The starting design was a nanobody (VHH) modelled against MtrA, a DNA-binding response regulator from the candidate phyla of bacteria. It lay across a largely helical surface of the target, which it met with CDR2, CDR3 and several framework residues. All structures and binding effects described here were predicted by computation, not measured.

Target sequence: MNNKLIFIVDDEPAICRLMRILLEDTGYDIKEFHNGAELMEELLHSALPELVLLDIMLPGMNGYDICRFIKNDPALKQIKVLLFSALSENEMKGKAETSGADAYFSKNIELEYLREKIVTAINPQL

Starting nanobody: QVQLQESGGGLVQAGGSLRLSCAASGSDIRNSGVGWYRQAPGKQREFVAISGIGSILYAGSVKGRFTISRDNAKNTVYLQMNSLEPEDTAVYYCNVMRRGGQYWGQGTQVTVSA

Structure prediction before any mutation:
Amino acid sequence: MNNKLIFIVDDEPAICRLMRILLEDTGYDIKEFHNGAELMEELLHSALPELVLLDIMLPGMNGYDICRFIKNDPALKQIKVLLFSALSENEMKGKAETSGADAYFSKNIELEYLREKIVTAINPQL
Amino acid sequence: QVQLQESGGGLVQAGGSLRLSCAASGSDIRNSGVGWYRQAPGKQREFVAISGIGSILYAGSVKGRFTISRDNAKNTVYLQMNSLEPEDTAVYYCNVMRRGGQYWGQGTQVTVSA
């Protein structure tokens, strides 16, 4: 029963802490990553998450490229990827859709709405 | 169980090219993640390139200049490095990633002179 993983990828520790608190009652294990290389290493040699919550603006990397890496890899493409960023949803729309992301959100939305979107993405029958 | 041997490092002038090779033995790497990392003196080891089964990701500092590839028949990973800069000077390490662990080579020195 200790089984389902969510990965949070953001270089701002306060954001990672906020997301962990937001999701703590879901029963999912949460693992935090602060750059794309750490994420890629984990995906390639450890357990796979059900969902990656992925910041677009990571140091030295582009979250759209990471999403595309995940979605185009036969071993990883089942993972749901939600992009989020300080950018507006209008600024993200074209690139997020082209990257194959399952959804995308601005960091500026209400927290309860964000939580609802994440929970719905990992279990659409709720 | 996987043993990795890098080769192809050396001294090169800025603007030049090198190709690094990483020969794997002990196990087939066809279904493994592979990568290249580097460590300059006094710095932490940093990511250069990672290849999954069907996808590749580069560090922003090398994108467009470096190309990771592999030859599964030879069980070998390559890093083609073009337009080298003095900031690329480092020990380069090959990495293989699979369920249950990561494996590292001993490293090969690349030195880029001005």

Residues are numbered sequentially along each chain, not by an antibody scheme. In the framework, Y37 hydrogen-bonded to target E41, F47 rested against target A37 and M61, K63 formed a salt bridge with target D65, and G60 shared a backbone hydrogen bond with the target's own G60. In CDR2, I50, S55 and L57 gathered around target F69, while the backbones of I53 and G54 bonded to target D73. In CDR3, M97 lay against target E41 and L44, and R99, G100 and Q102 engaged target H45.

Each mutant was compared with the parent sequence, meaning the best design up to that point.

## Mutant 1

Swapping S to N at position 55, G to A at position 101 and Q to K at position 102 weakened predicted binding. K102 traded a hydrogen bond to target H45 for a salt bridge with E41, and A101 made little contact. In CDR2, N55 lost serine's bond to the backbone of target F69, and G54 lost its bond to target D73. These losses may have outweighed the new charge pair, and the starting design was retained.

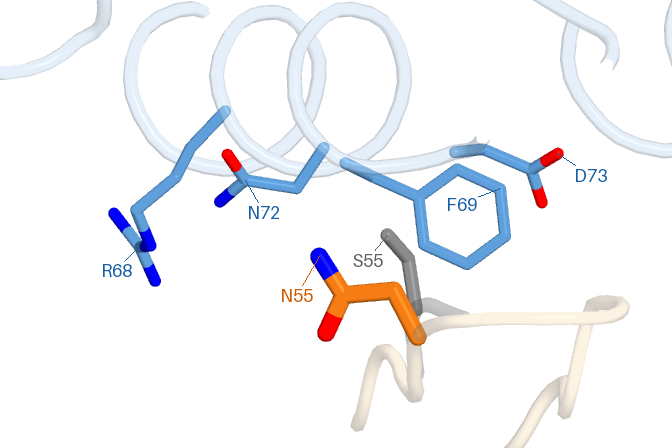
S to N at position 55 near target F69 and N72, with the old side chain gray, the new one orange and target residues blue. Dashes in these pictures mark polar contacts in a single prediction; some don't hold up in repeat predictions, and the text doesn't count them.

## Mutant 2

With G to R at position 52, S to N at position 55 and R to P at position 99, the nanobody was predicted to bind better. R52 reached across to target L44 and formed a salt bridge with D73, while N55 bonded to the backbone of target N72. P99 gave up arginine's bonds to the backbone of target L43 and S46, and binder I53 and G54 lost theirs to D73. The salt bridge plausibly compensated, although no swap was tested alone. This mutant became the parent sequence.

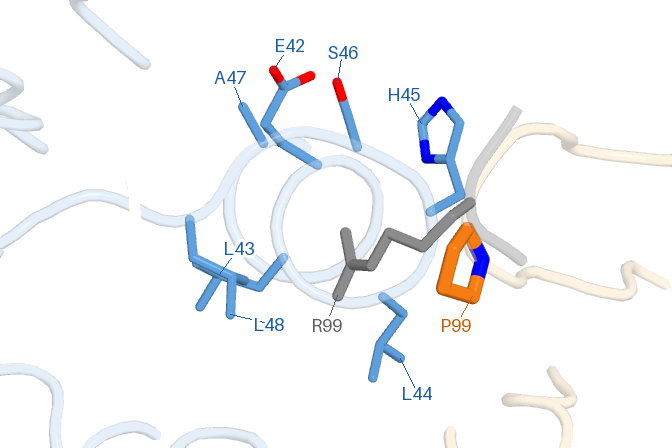
R to P at position 99 beside target L43, H45 and S46.

## Mutant 3

The calculation disfavored I to R at position 56, M to V at position 97 and P to S at position 99. R56 remained peripheral, and S99 had no lasting contact. The shorter V97 touched target L44 and H45 but no longer E41, and binder G100 lost its backbone bond to H45, suggesting a less securely seated CDR3.

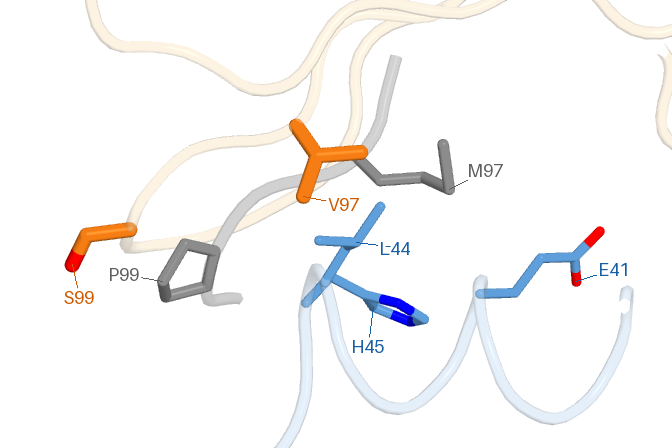
M to V at position 97 and P to S at position 99, with target E41, L44 and H45.

## Mutant 4

P to F at position 99 and G to E at position 100 produced a far poorer predicted binder. It could not be placed reliably on the target, so its contacts are unknown. G100 had bonded to the backbone of target H45, and glycine may allow a loop shape that other residues adopt less easily.

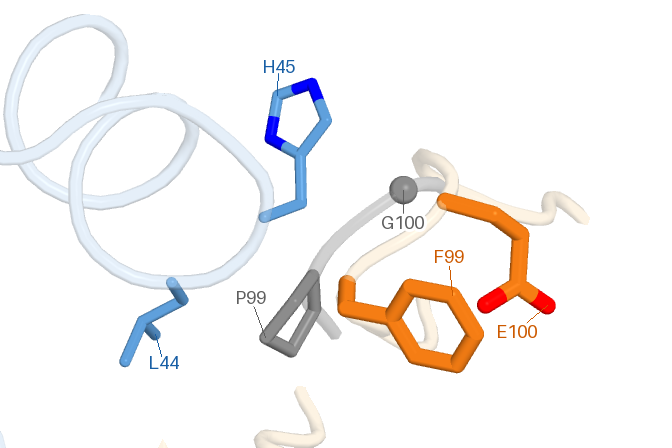
P to F at position 99 and G to E at position 100, overlaid on the parent's pose near target L44 and H45.

## Mutant 5

After R to H at position 52 and N to V at position 55, predicted binding was much weaker. No dependable arrangement of the complex emerged. Histidine, shorter than arginine and mostly uncharged, would be a poor partner for target D73, and the valine side chain cannot replace asparagine's hydrogen bond to target N72.

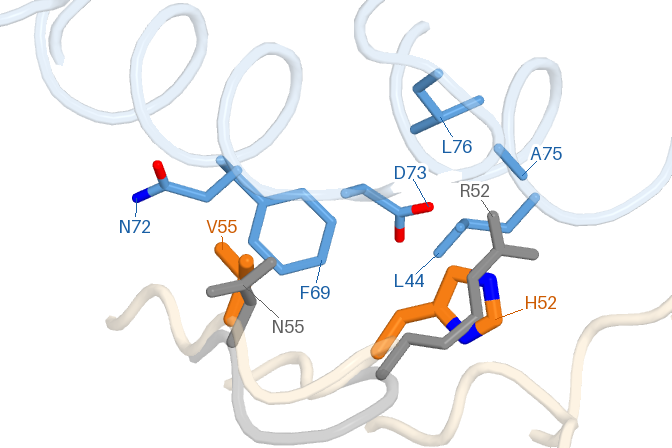
R to H at position 52 and N to V at position 55, overlaid on the parent's pose near target F69, N72 and D73.

## Mutant 6

A mutant carrying S to Q at position 51, N to A at position 55 and L to P at position 57 was predicted to bind far worse. Its position on the target was uncertain. S51 had made little contact, but L57 had covered target M40, M61, D65 and F69. Proline probably could not fill this mostly hydrophobic patch and may have distorted the backbone, while alanine removed the hydrogen-bonding group of N55.

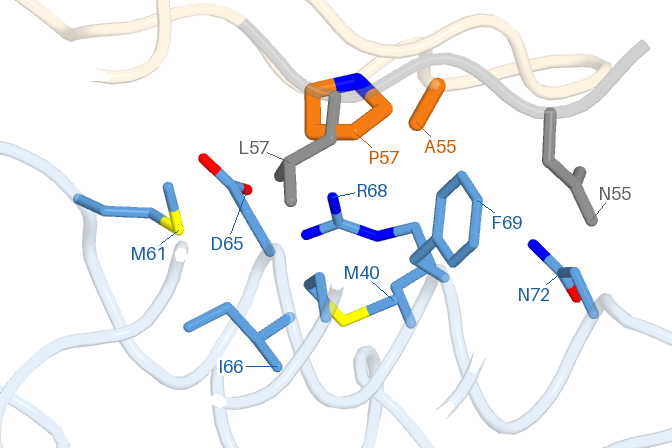
L to P at position 57 and N to A at position 55, overlaid on the parent's pose near target M40, M61 and F69.

## Mutant 7

Together, I to L at position 50, N to S at position 55 and G to D at position 100 were strongly disfavored by the calculation. Without a reliable model, the cause remained open. The swaps altered two side chains lying against target F69 and the glycine bonded to target H45, so both loops may have been disturbed.

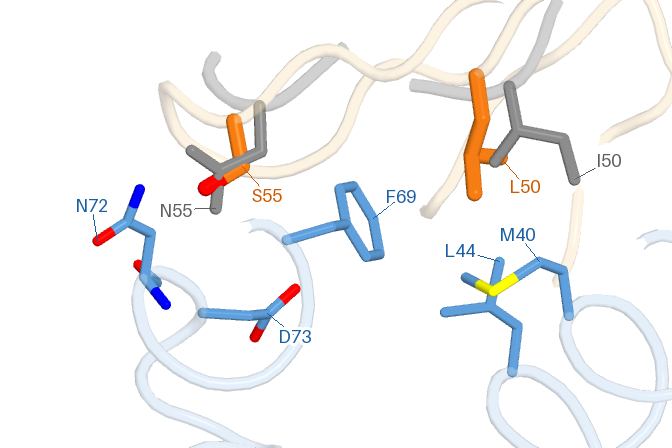
N to S at position 55 and I to L at position 50, with target M40, F69 and N72.

## Mutant 8

Predicted binding was far weaker with L to S at position 57, R to K at position 98 and G to L at position 100. The mutant found no convincing placement. R98 had been marginal to the interface, so likelier causes were a small polar serine facing target M40, M61 and F69, or the loss of the flexible binder G100.

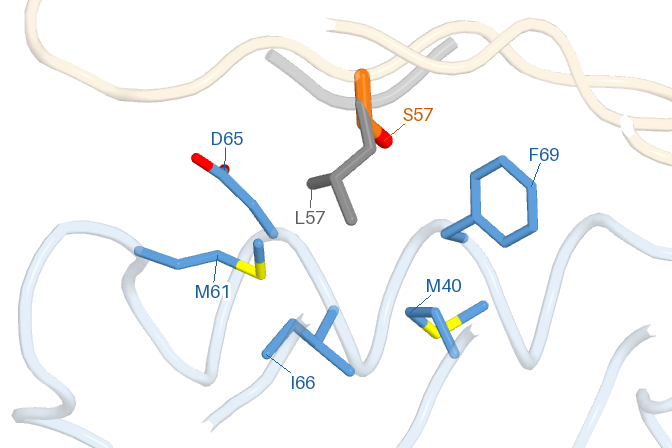
L to S at position 57, overlaid on the parent's pose near target M40, M61 and F69.

## Mutant 9

R to E at position 98 and P to I at position 99 made a much poorer predicted binder. Neither position had much contact before or after, and the losses appeared elsewhere: Y37 lost its hydrogen bond to target E41, M97 its contact with E41, and G100 its bond to target H45. Reversing a charge or removing a rigid proline may have shifted CDR3 as a whole.

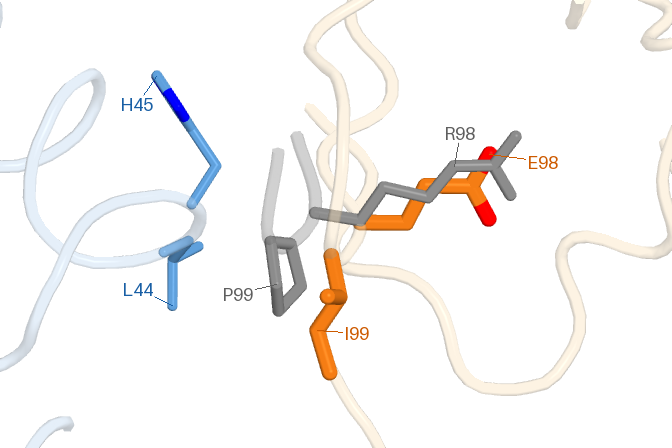
R to E at position 98 and P to I at position 99 near target L44 and H45.

## Mutant 10

The pair N to S at position 55 and M to L at position 97 was predicted to bind far worse. S55 lay against target F69 and bonded to its backbone but lost asparagine's contacts with N72. L97 kept target L44 but not E41, and the bond from binder Y37 to E41 also disappeared. As with valine earlier, a branched side chain seemed unable to match methionine's reach.

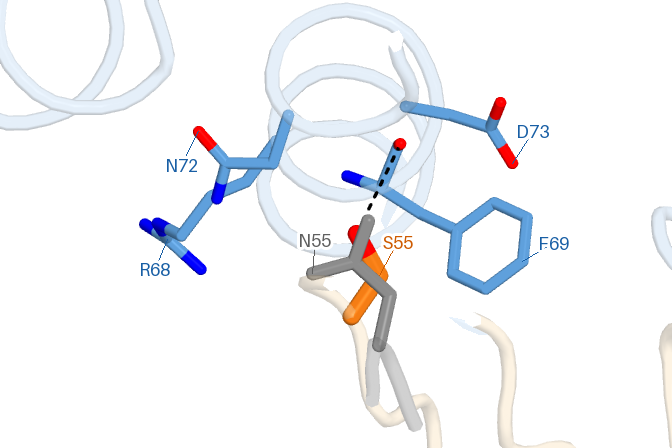
N to S at position 55 beside target F69 and N72.

## Mutant 11

I to G at position 53 and Q to K at position 102 strengthened predicted binding. K102 stayed against target H45 and added a salt bridge with E41, and binder L57 gained contact with target I66. Position 53 had no persistent contact in either form. The charge pair is the most visible explanation, although it had not sufficed in mutant 1, and glycine may also have eased the CDR2 turn. Both swaps entered the parent sequence.

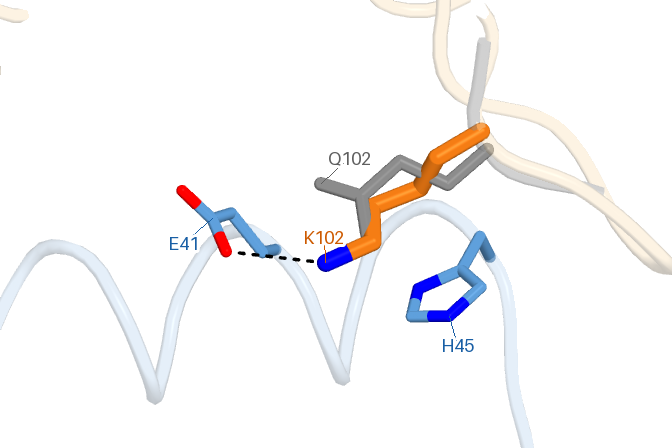
Q to K at position 102 with target E41 and H45.

## Mutant 12

The calculation strongly disfavored G to W at position 33, I to V at position 50 and R to T at position 52. It gave no trustworthy structure for the complex. Threonine could not preserve the salt bridge to target D73, valine offered less surface to target F69, and tryptophan may have crowded target L44.

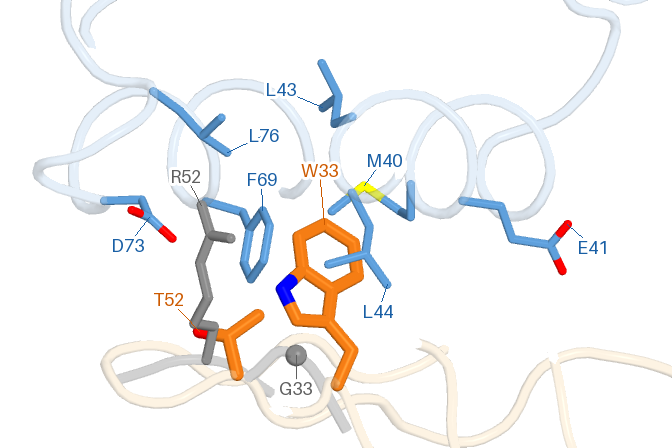
R to T at position 52 and G to W at position 33, with target L44, F69 and D73.

## Mutant 13

With R to K at position 98 and P to S at position 99, predicted binding was weaker. Both positions only grazed the target near L44 and H45, before and after, so the contacts did not explain the result. A loss of loop rigidity is possible, since every mutant that replaced P99 had fared worse.

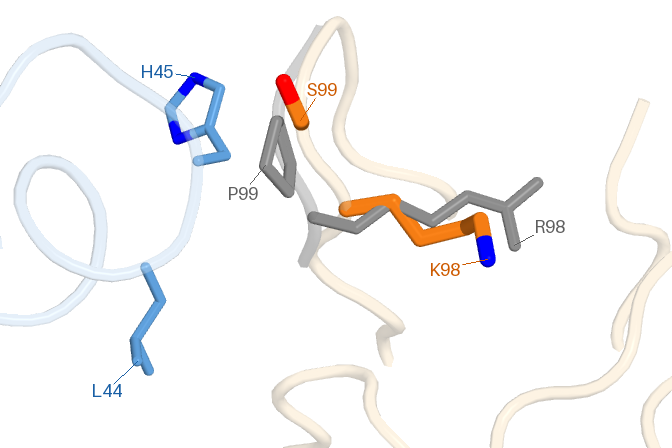
R to K at position 98 and P to S at position 99 near target L44 and H45.

## Mutant 14

G to A at position 33, Y to F at position 58 and G to A at position 101 yielded a better predicted binder. The methyl group of A33 settled against target L44, a contact that binder R52 relinquished. The backbone of A101 hydrogen-bonded to target H45, while F58 only brushed target M61. These small adjustments appeared to refine the fit, and all three passed into the parent sequence.

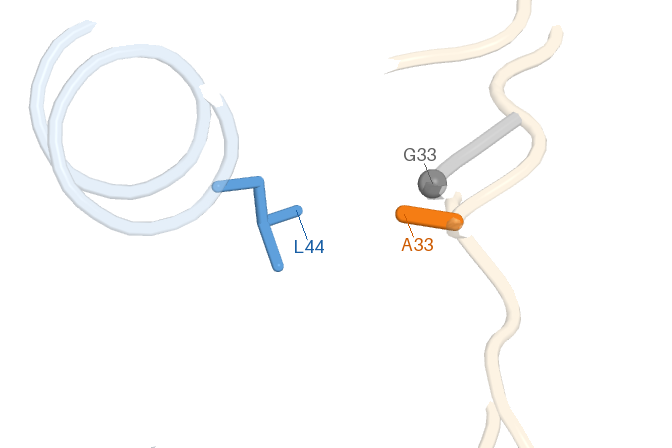
G to A at position 33 beside target L44.

## Mutant 15

Combining A to W at position 33, R to Y at position 52 and M to I at position 97 left predicted binding far weaker. No placement could be assigned with confidence. Tryptophan may again have been too large beside target L44, tyrosine offered no positive charge to target D73, and isoleucine may have lacked the reach to target E41.

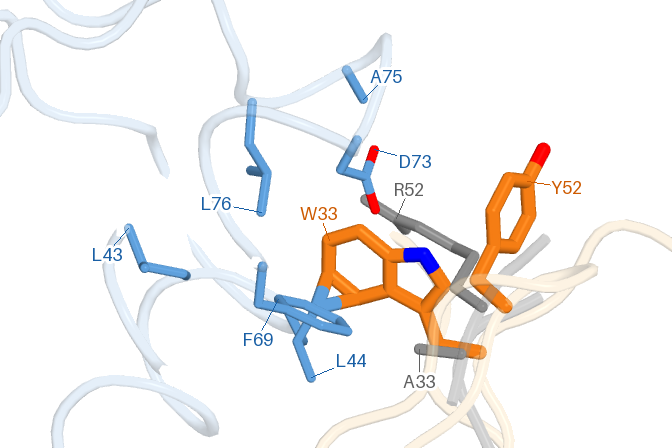
A to W at position 33 and R to Y at position 52, with target L44, F69 and D73.

## Mutant 16

N to D at position 55 and L to F at position 57 gave a far poorer predicted binder. Its modelled position was too uncertain to interpret. In the parent sequence, N55 now bonded to the backbone of target F69, a role for which charged aspartate has no side-chain donor. Phenylalanine is hydrophobic but may have fitted poorly where leucine lay among target M40, M61, I66 and F69.

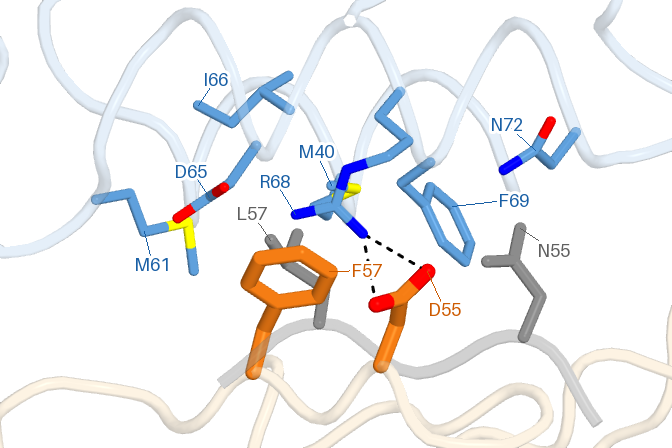
L to F at position 57 and N to D at position 55, with target M40, M61, I66 and F69.

## Mutant 17

The nanobody with R to K at position 52, N to E at position 55 and A to T at position 59 was predicted to bind worse. K52 kept the salt bridge to target D73, E55 gained one with target R68 and a hydrogen bond to N72, and T59 stayed peripheral. However, L57 lost contact with target M61, and K102 lost its salt bridge to target E41. The local gains apparently did not offset these losses, and the parent sequence was kept.

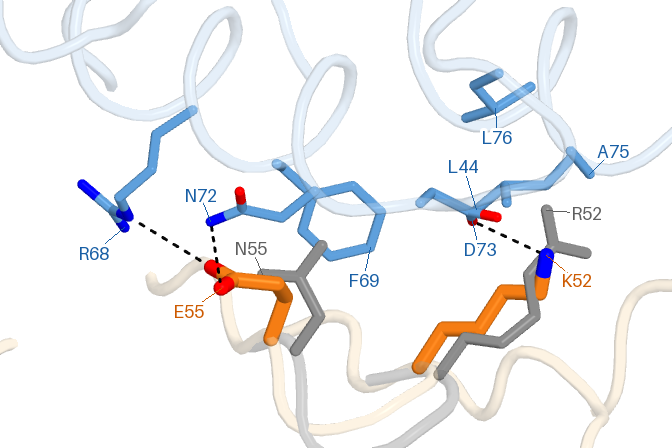
N to E at position 55 and R to K at position 52, with target R68, N72 and D73.

## The final design and the target's preferences

Mutant 14, which also carried the swaps of mutants 2 and 11, was the best design overall and was predicted to bind far better than the starting nanobody. Its interface was modelled with confidence.

Final sequence: QVQLQESGGGLVQAGGSLRLSCAASGSDIRNSAVGWYRQAPGKQREFVAISRGGNILFAGSVKGRFTISRDNAKNTVYLQMNSLEPEDTAVYYCNVMRPGAKYWGQGTQVTVSA

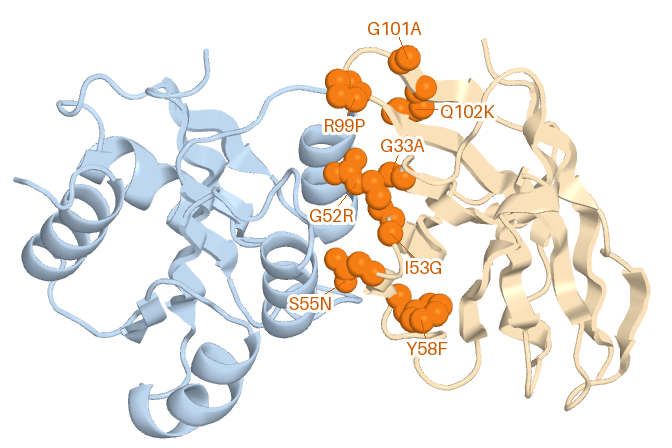
The final complex, with the target pale blue, the binder pale orange and side chains that differ from the start as orange spheres.

Because swaps were always tested in groups, the preferences at single positions are inferences. The predictions favored closely fitted hydrophobic side chains: F47 against target A37 and M61, L57 among target M40, M61, I66 and F69, I50 against target L44 and F69, a small A33 beside target L44, and an unbranched M97 spanning target E41 and L44.

Around these, they favored positive charges facing the target's acidic residues, with binder R52, K63 and K102 paired to D73, D65 and E41 respectively. Hydrogen bonds completed the interface, linking Y37 to target E41, N55 to the backbone of target F69, binder G60 to target G60, and the backbones of G100 and A101 to target H45.

The predictions disfavored mutants with tryptophan at position 33, an uncharged residue at 52, an acidic one at 55 or a branched one at 97, as well as those replacing I50, L57, P99 or G100. They favored keeping the proline and glycine of CDR3, and adding contacts that left the hydrophobic patch and the bonds to target E41 intact.